Side-chain changes in a minibinder against a flavobacterial HPt domain-containing protein

The binder covers a largely helical surface on its target, an HPt domain-containing protein from Flavobacteriia. Methionine, phenylalanine and aliphatic side chains lie there alongside polar and charged ones. All structures are computed, as is every rise or fall in binding, and none has been checked by experiment.

The target sequence, which may be one domain of the protein, is: MSENDILELEQLKESFGDDPETFIAVLEMFMIEVPNDYEDLKNKMSIEDYYASGLLAHKVKSSYRMLGMEKETLLLQEIENRAKRKEQIEEIPRLFKQFQDGYEEGLKLIMRTIKSLKRR

The starting minibinder, 89 residues long, is: MSEEEIENLSFEEKKELAKKYASILLLILQLIQGDINNKELKYQLKEAVKELVGDEFNYDIDNMNKKEFKKLFKEFLKKFKKIMDEIEQ

Structure prediction before any mutation:
């Protein structure tokens, strides 16, 4: 893994073509939405409300999927699945911890991508 | 809301408006890149747009295809970009 990696944004490119101004604005939108949703998810996890945590995991997962952030997407998908099915719910805190461990690096990746697009 | 009206908002009003546009943009993007026929997302989008623009809402969200949602997305994105530029000046 490289600290100079940027997002490829393949899903956004499929939808909108190669349009850097659109990508910058979309990434800036995610820099508002993802931290807000993360704080909500963290709060629900802290009170062990796994039903609400699962719903929020689904929402946050959609953001990461759109950005092509596969590791985050898979962790959130697993949280959602266990919460929804009420199966092996004791694993949810561990999965969330794994997500949390990578969260700030994920934000840095989004910001690096914004900066890269602005240099074009 | 017109671009002139945006320019006259306070810093805090611009931040709150940016959050409202970001929420709308996310809902539209989820429809474009996911299930265009998702009724729950369409309902949430209609409520969010109505809250933002009130009774002047004139979009047939229930019947929009993907191309129309992309146009709507670009329209709201332009307003969002204006707000963000104003906040960052």
């Amino acid at each position: 893994m490289s600290e100079n990696d940027i997002l490829e944004l393949e899903q956004l490119k499929e939808s909108f073509g190669d349009d850097p101004e659109t990508f910058i604005a979309v990434l800036e939108m995610f820099m508002i939405e993802v931290p807000n949703d993360y704080e909500d998810l963290k709060n629900k996890m802290s009170i062990e409300d796994y039903y609400a945590s699962g719903l929020l995991a689904h929402k946050v997962k959609s953001s990461y999927r759109m950005l092509g952030m596969e590791k985050e997407t898979l962790l959130l998908q697993e949280i959602e699945n266990r919460a929804k099915r009420k199966e092996q719910i004791e694993e949810i805190p561990r999965l969330f911890k794994q997500f949390q461990d990578g969260y700030e690096e994920g934000l840095k990746l989004i910001m690096r991508t914004i900066k890269s697009l602005k240099r074009r | 809301m017109s671009e002139e009206e945006i320019e006259n908002l306070s810093f805090e009003e611009k931040k709150e408006l940016a959050k409202k546009y970001a929420s709308i943009l996310l809902l539209i993007l989820q429809l474009i890149q996911g299930d265009i026929n998702n009724k729950e997302l369409k309902y949430q989008l209609k409520e969010a747009v109505k809250e933002l623009v009130g009774d002047e809402f004139n979009y047939d969200i229930d019947n929009m295809n993907k191309k129309e949602f992309k146009k709507l997305f670009k329209e709201f994105l332009k307003k969002f970009k204006k707000i963000m530029d104003e906040i960052e000046q």

The binder meets this surface with two helices. Helix 2 runs from Ala22, beside target Ile32 and Glu33, to Gln33, beside target Gln11 and Ser15. Helix 4 returns from Lys70, at target Ser15 and Phe16, to Met84, at target Ile32. Each candidate adds one or more binder mutations to the current lead, which is initially the starting design.

The first candidate, p.Phe73Ser, ranks far lower than the start. Phe73 in helix 4 rests against target Phe16 and Val26, whereas the serine variant cannot be placed on the target with confidence. A small hydroxyl side chain probably cannot fill the nonpolar space left by the ring. Phe73 stays.

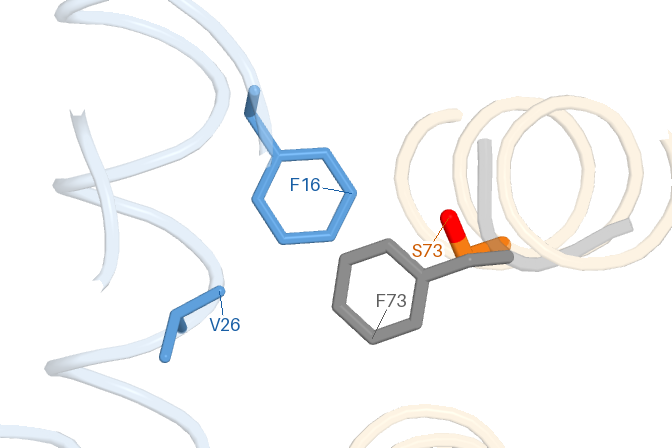
Binder p.Phe73Ser beside target Phe16 and Val26, with the old side chain gray, the new one orange and target residues blue. Each close-up shows one of several predicted models, with close polar atoms joined by dashes; only those that persist from model to model count as bonds in the text.

With p.Gln33Phe, predicted affinity rises. The glutamine in helix 2 hydrogen-bonds to target Ser15 and the backbone of Gln11. Phenylalanine gives up those bonds but lies against target Gln11, Leu12, Ser15, Phe16 and Met66, suggesting that covering this partly hydrophobic patch is worth more. Elsewhere, binder Leu26 and Leu29 lose contact with target Met66 and Leu12, respectively, and binder Glu88 gains a salt bridge to target Lys118. This candidate becomes the current lead.

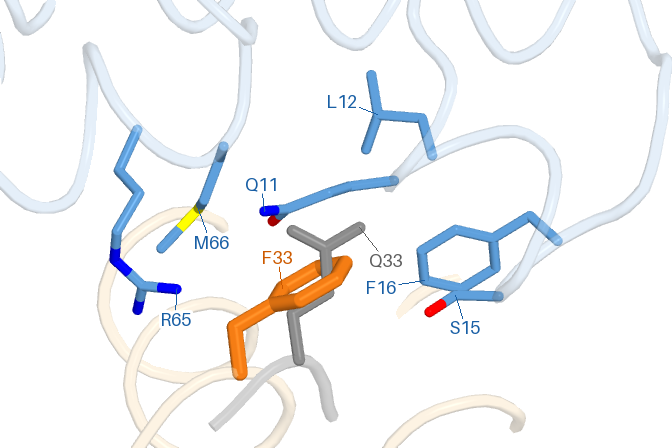
Binder p.Gln33Phe among target Gln11, Leu12, Ser15, Phe16, Arg65 and Met66.

Combining p.Lys74Gln and p.Leu77Tyr brings a large predicted loss. Lys74 leans on target Phe16, which the glutamine only grazes. Leu77 meets target Thr22, Ala25 and Val26; tyrosine keeps Ala25 but reaches to Glu21 and hydrogen-bonds to its backbone. Binder Phe80 also loses target Glu28 and Met29. The larger ring may unsettle helix 4, although the two effects cannot be separated. Neither mutation is kept.

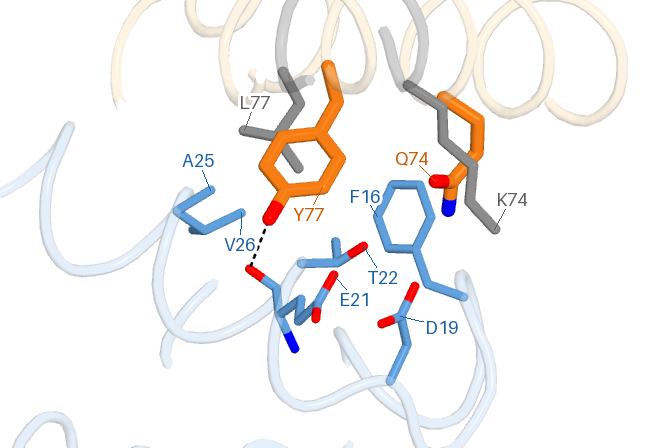
Binder p.Lys74Gln and p.Leu77Tyr with target Phe16, Asp19, Glu21, Thr22, Ala25 and Val26.

The p.Lys74Leu candidate is superior to the current lead by the score. Both side chains contact target Phe16, so the contacts alone do not explain the gain. An uncharged, branched hydrocarbon may be a better neighbor for that aromatic ring. Leu74 is carried forward with Phe33.

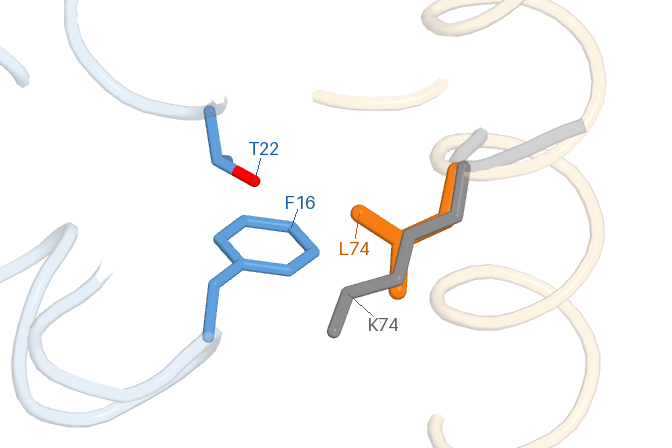
Binder p.Lys74Leu next to target Phe16 and Thr22.

Together, p.Lys70Ile and p.Lys81Met rank far lower. In the current lead, Lys70 lies against target Ser15 and Phe16, and Lys81 forms a salt bridge with target Glu21. The double mutant has no reliably modelled binding position, so its contacts are unknown and neither mutation can be singled out. The pair is dropped.

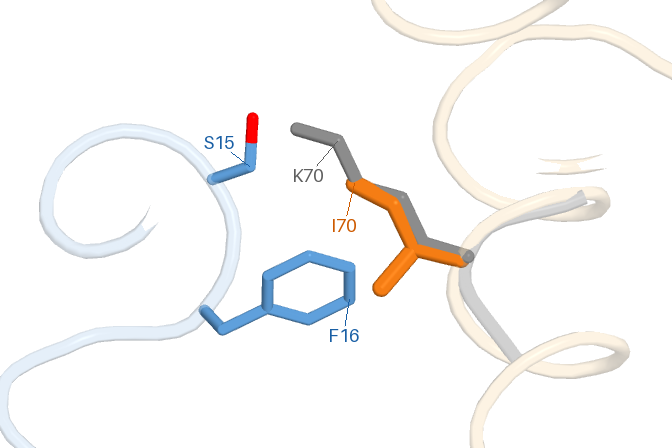
Binder p.Lys70Ile, one mutation of the pair, with target Ser15 and Phe16.

Predicted affinity falls with p.Ser23Arg. Ser23 in helix 2 only brushes target Glu33. Arginine might seem a natural partner for that acid, but it is modelled close to target Lys59, where repulsion between positive charges is a plausible cost. Binder Leu74 also loses its contact with target Phe16. Serine is retained.

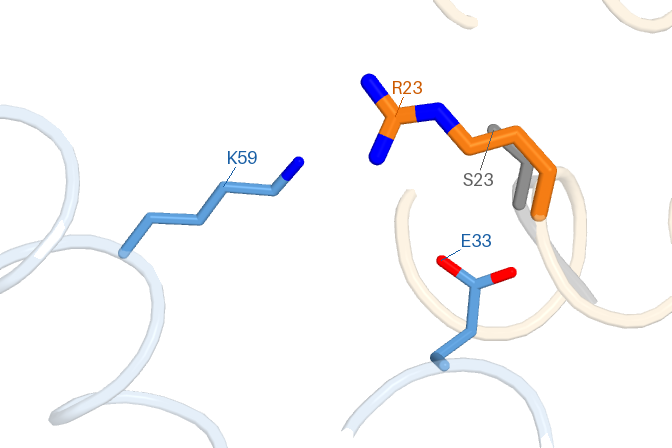
Binder p.Ser23Arg near target Glu33 and Lys59.

The p.Leu26Met mutation is inferior by the score. Leu26 in helix 2 contacts target Glu33, and methionine extends to Met29 and Phe30 as well. However, the hydrogen bond from binder Gln30 to target Ser62 disappears, as does the salt bridge from binder Lys81 to target Glu21. The wider reach apparently fails to offset these losses, and leucine stays.

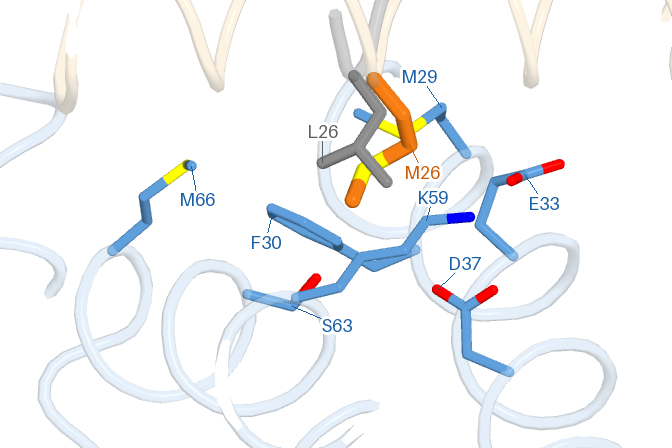
Binder p.Leu26Met with surrounding target residues, including Met29, Phe30 and Glu33.

A candidate carrying p.Leu25Tyr and p.Leu74His shows a large predicted loss. The two leucines touch target Met29 and Phe16, respectively, and their replacement leaves no dependable model of the complex. Both mutations put more polar rings at hydrophobic contacts, so either or both could be responsible. Neither is adopted.

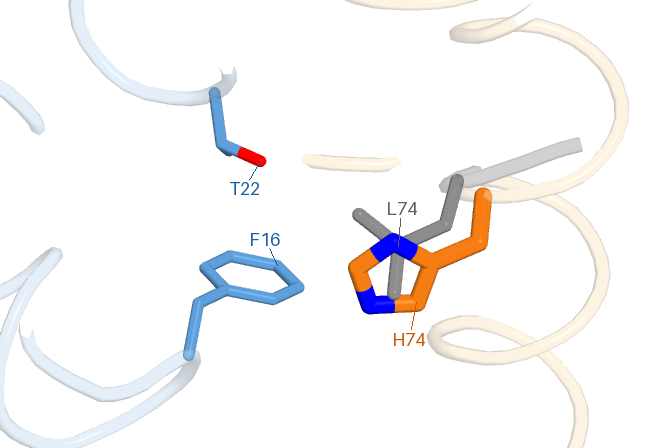
Binder p.Leu74His, one mutation of the pair, beside target Phe16 and Thr22.

On its own, p.Lys70Ile ranks lower than the current lead. Isoleucine preserves the lysine's contact with target Phe16 but not that with Ser15. This helix 4 position seems to suit a long, flexible chain with a polar tip, which can accommodate both an aromatic neighbor and a hydroxyl. Lys70 remains.

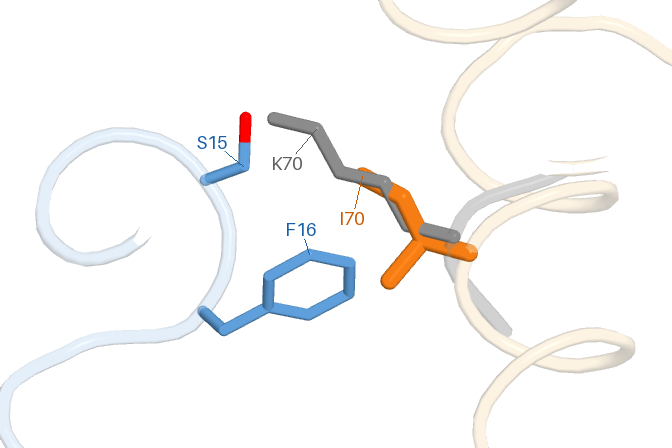
Binder p.Lys70Ile alongside target Ser15 and Phe16.

The p.Phe33Leu mutation leaves predicted affinity essentially unchanged. In the current lead the ring touches target Gln11, Leu12, Ser15 and Met66, of which leucine keeps only Met66. Binder Lys81 also loses its salt bridge. In possible compensation, binder Leu29 picks up target Leu12 and binder Leu26 picks up target Phe30. With no clear advantage for leucine, Phe33 is kept.

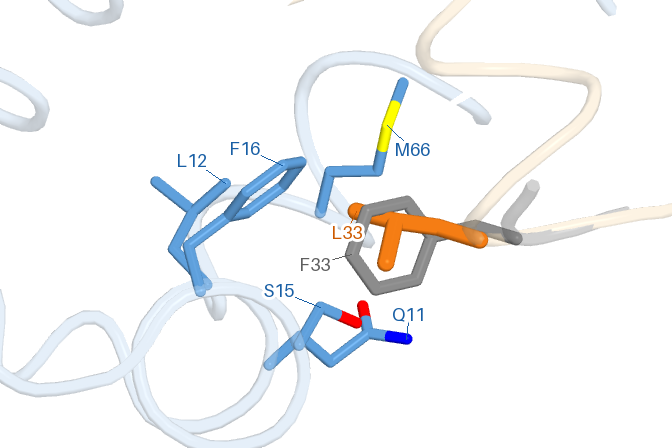
Binder p.Phe33Leu among target Gln11, Leu12, Ser15, Phe16 and Met66.

For p.Leu74Gln, the result is a predicted loss. Leucine sits against target Phe16, while glutamine makes only glancing contact with Phe16 and Thr22. New contacts from binder Phe80 and Lys81 to target Ala25 do not make up the difference. Leucine has now outranked both lysine and glutamine, suggesting a preference for a nonpolar side chain here, and it stays.

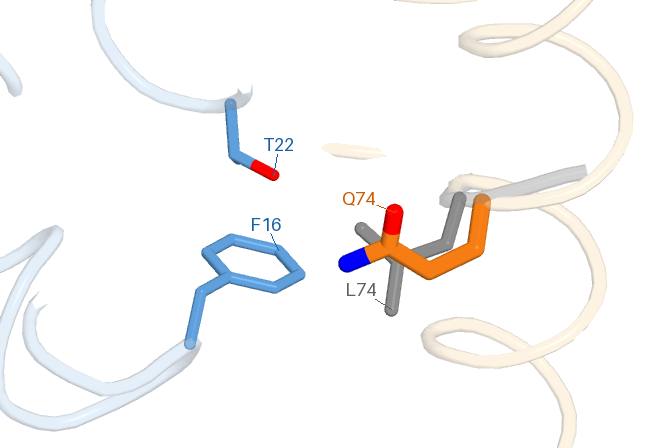
Binder p.Leu74Gln next to target Phe16 and Thr22.

With p.Met84Lys, predicted affinity falls sharply. Met84 in helix 4 rests on target Ile32, but lysine lies against target Glu28 instead, and the salt bridge between binder Glu88 and target Lys118 is lost. Proximity to an acid appears to be a poor exchange for those interactions. The current lead is unchanged.

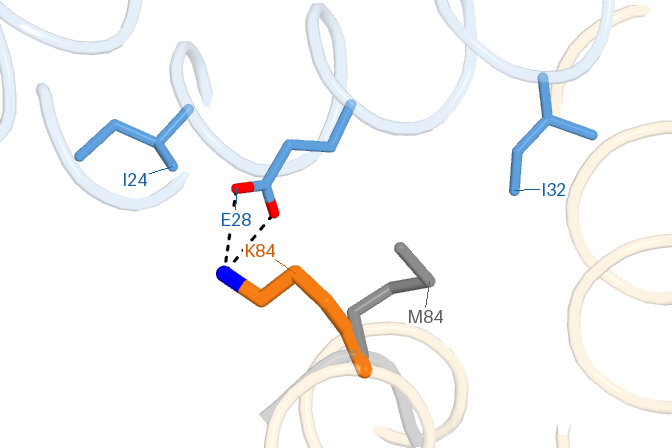
Binder p.Met84Lys with target Ile24, Glu28 and Ile32.

The pair p.Ala22Lys and p.Gln30Tyr is inferior by the score. Ala22 fits against target Ile32 and Glu33, whereas lysine contacts target Met29. Tyrosine trades the glutamine's hydrogen bond to target Ser62 for packing against Phe30, Lys59 and Ser62. Binder Leu77 and Phe80 both lose contacts, so added bulk on helix 2 may disturb helix 4. The share of each mutation is unresolved, and both are discarded.

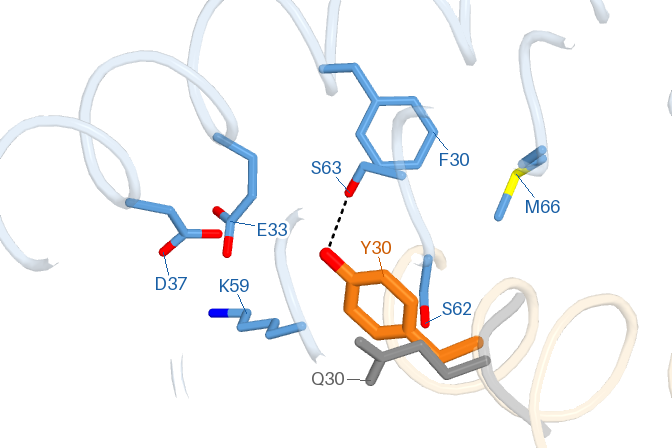
Binder p.Gln30Tyr with nearby target residues, including Phe30, Lys59 and Ser62.

Taken alone, p.Leu25Tyr ranks far lower. Tyrosine keeps the leucine's contact with target Met29 and adds both packing and a backbone hydrogen bond at target Val26. Along helix 2, however, binder Ala22, Leu29 and Gln30 lose their respective interactions with target Glu33, Phe30 and Ser62. The ring may be too large to let the helix settle, and Leu25 is retained.

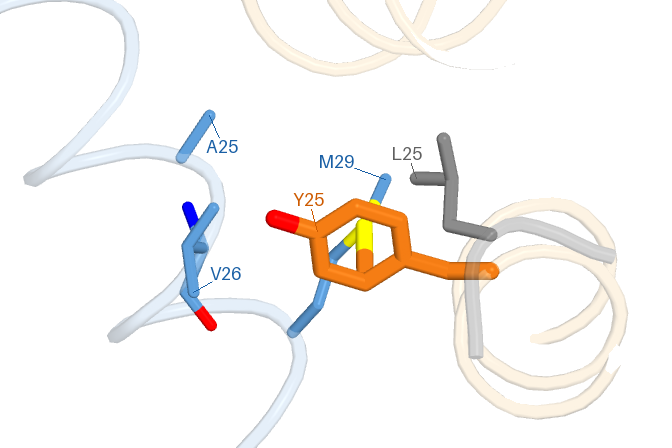
Binder p.Leu25Tyr beside target Ala25, Val26 and Met29.

Combining p.Leu77Ala and p.Lys81Met brings a predicted gain. Alanine gives up the leucine's packing against target Thr22, Ala25 and Val26, and only skims Ala25. Methionine replaces the lysine's salt bridge to target Glu21 with contacts to Ile24, Ala25 and Glu28. On helix 2, binder Leu26 gains target Met29 and Phe30, while binder Leu29 exchanges target Phe30 for Val26. A small residue one turn from the methionine may let the helices seat better, but neither mutation is tested alone. Both enter the current lead.

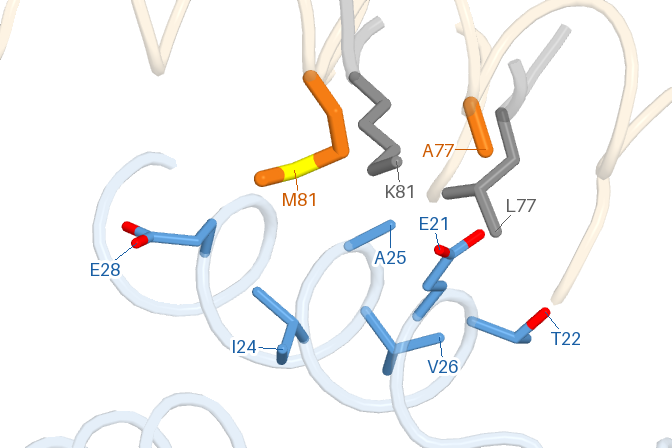
Binder p.Leu77Ala and p.Lys81Met with target Glu21, Thr22, Ile24, Ala25, Val26 and Glu28.

Against this new lead, the candidate with p.Ser23Arg and p.Lys70Ile ranks lower. Arginine loses the backbone hydrogen bond between Ser23 and target Glu33, and again approaches target Lys59. Isoleucine still touches target Ser15 and Phe16 but lacks the lysine's hydrogen bonds to Ser15. The result agrees with the earlier predicted loss for each mutation alone, and neither is kept.

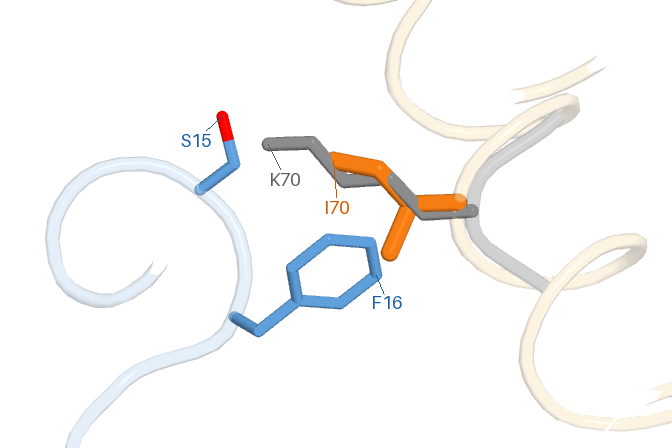
Binder p.Lys70Ile, from this pair, near target Ser15 and Phe16.

Predicted affinity falls with p.Leu29Met. Both side chains reach from helix 2 to target Phe16, Val26 and Met66, so the local contacts offer no explanation. The cost may arise elsewhere: binder Ser23 and Lys70 each lose a hydrogen bond, to target Glu33 and Ser15 respectively, and binder Leu26 parts from target Phe30. Leu29 stays.

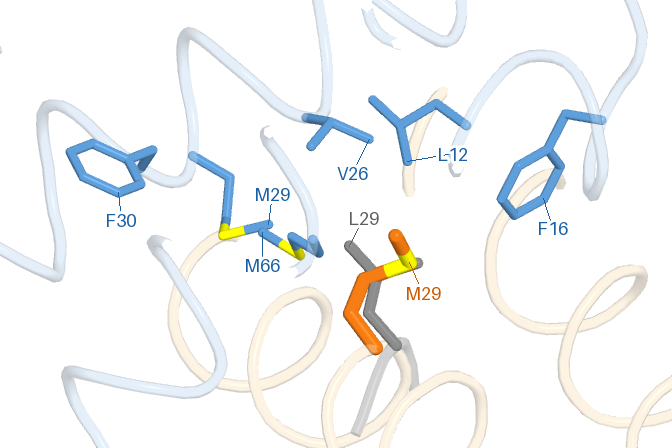
Binder p.Leu29Met among target Leu12, Phe16, Val26, Met29, Phe30 and Met66.

The best design overall carries p.Gln33Phe, p.Lys74Leu, p.Leu77Ala and p.Lys81Met. It ranks far higher than the start, and its interface is predicted with confidence.

Its sequence is: MSEEEIENLSFEEKKELAKKYASILLLILQLIFGDINNKELKYQLKEAVKELVGDEFNYDIDNMNKKEFKKLFLEFAKKFMKIMDEIEQ

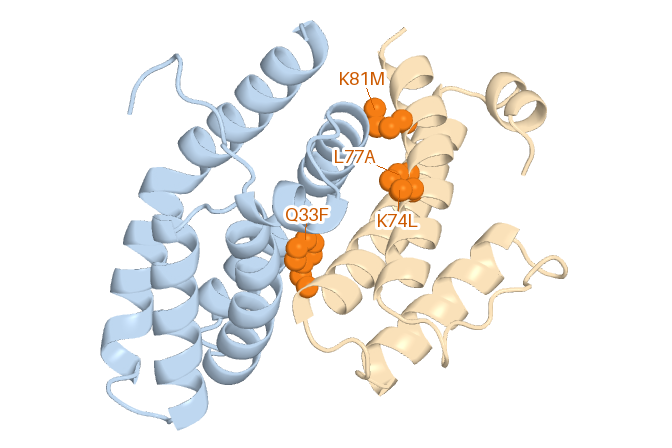
The whole final complex, with the target pale blue, the binder pale orange and side chains that differ from the start shown as orange spheres.

The predictions favor a binder that covers target Phe16, Val26, Met29, Phe30, Ile32 and Met66 with closely fitting hydrophobic side chains. On binder helix 2, leucines at 25, 26 and 29 supply this packing, with the small Ala22 at one end. At the other end, position 33 does better with phenylalanine than glutamine, and leucine serves about as well as phenylalanine. On binder helix 4, Phe73 and Met84 appear especially important, and Phe80 contacts target Glu28, Met29 and Ile32 but is never varied. Leucine is preferred at binder position 74, where it finally rests on target Thr22, and Ala77 and Met81 are favored as a pair. The polar margins suit binder Lys70, hydrogen-bonded to target Ser15, and binder Ser23, beside target Glu33.

The predictions disfavor polar or charged replacements at binder positions 73, 74 and 84, arginine at 23 near target Lys59, isoleucine at 70, a bulky tyrosine at 25, and methionine in place of leucine at 26 or 29. A side chain that adds contacts of its own can still lower predicted affinity, so each is best judged by how both helices sit on the target afterward.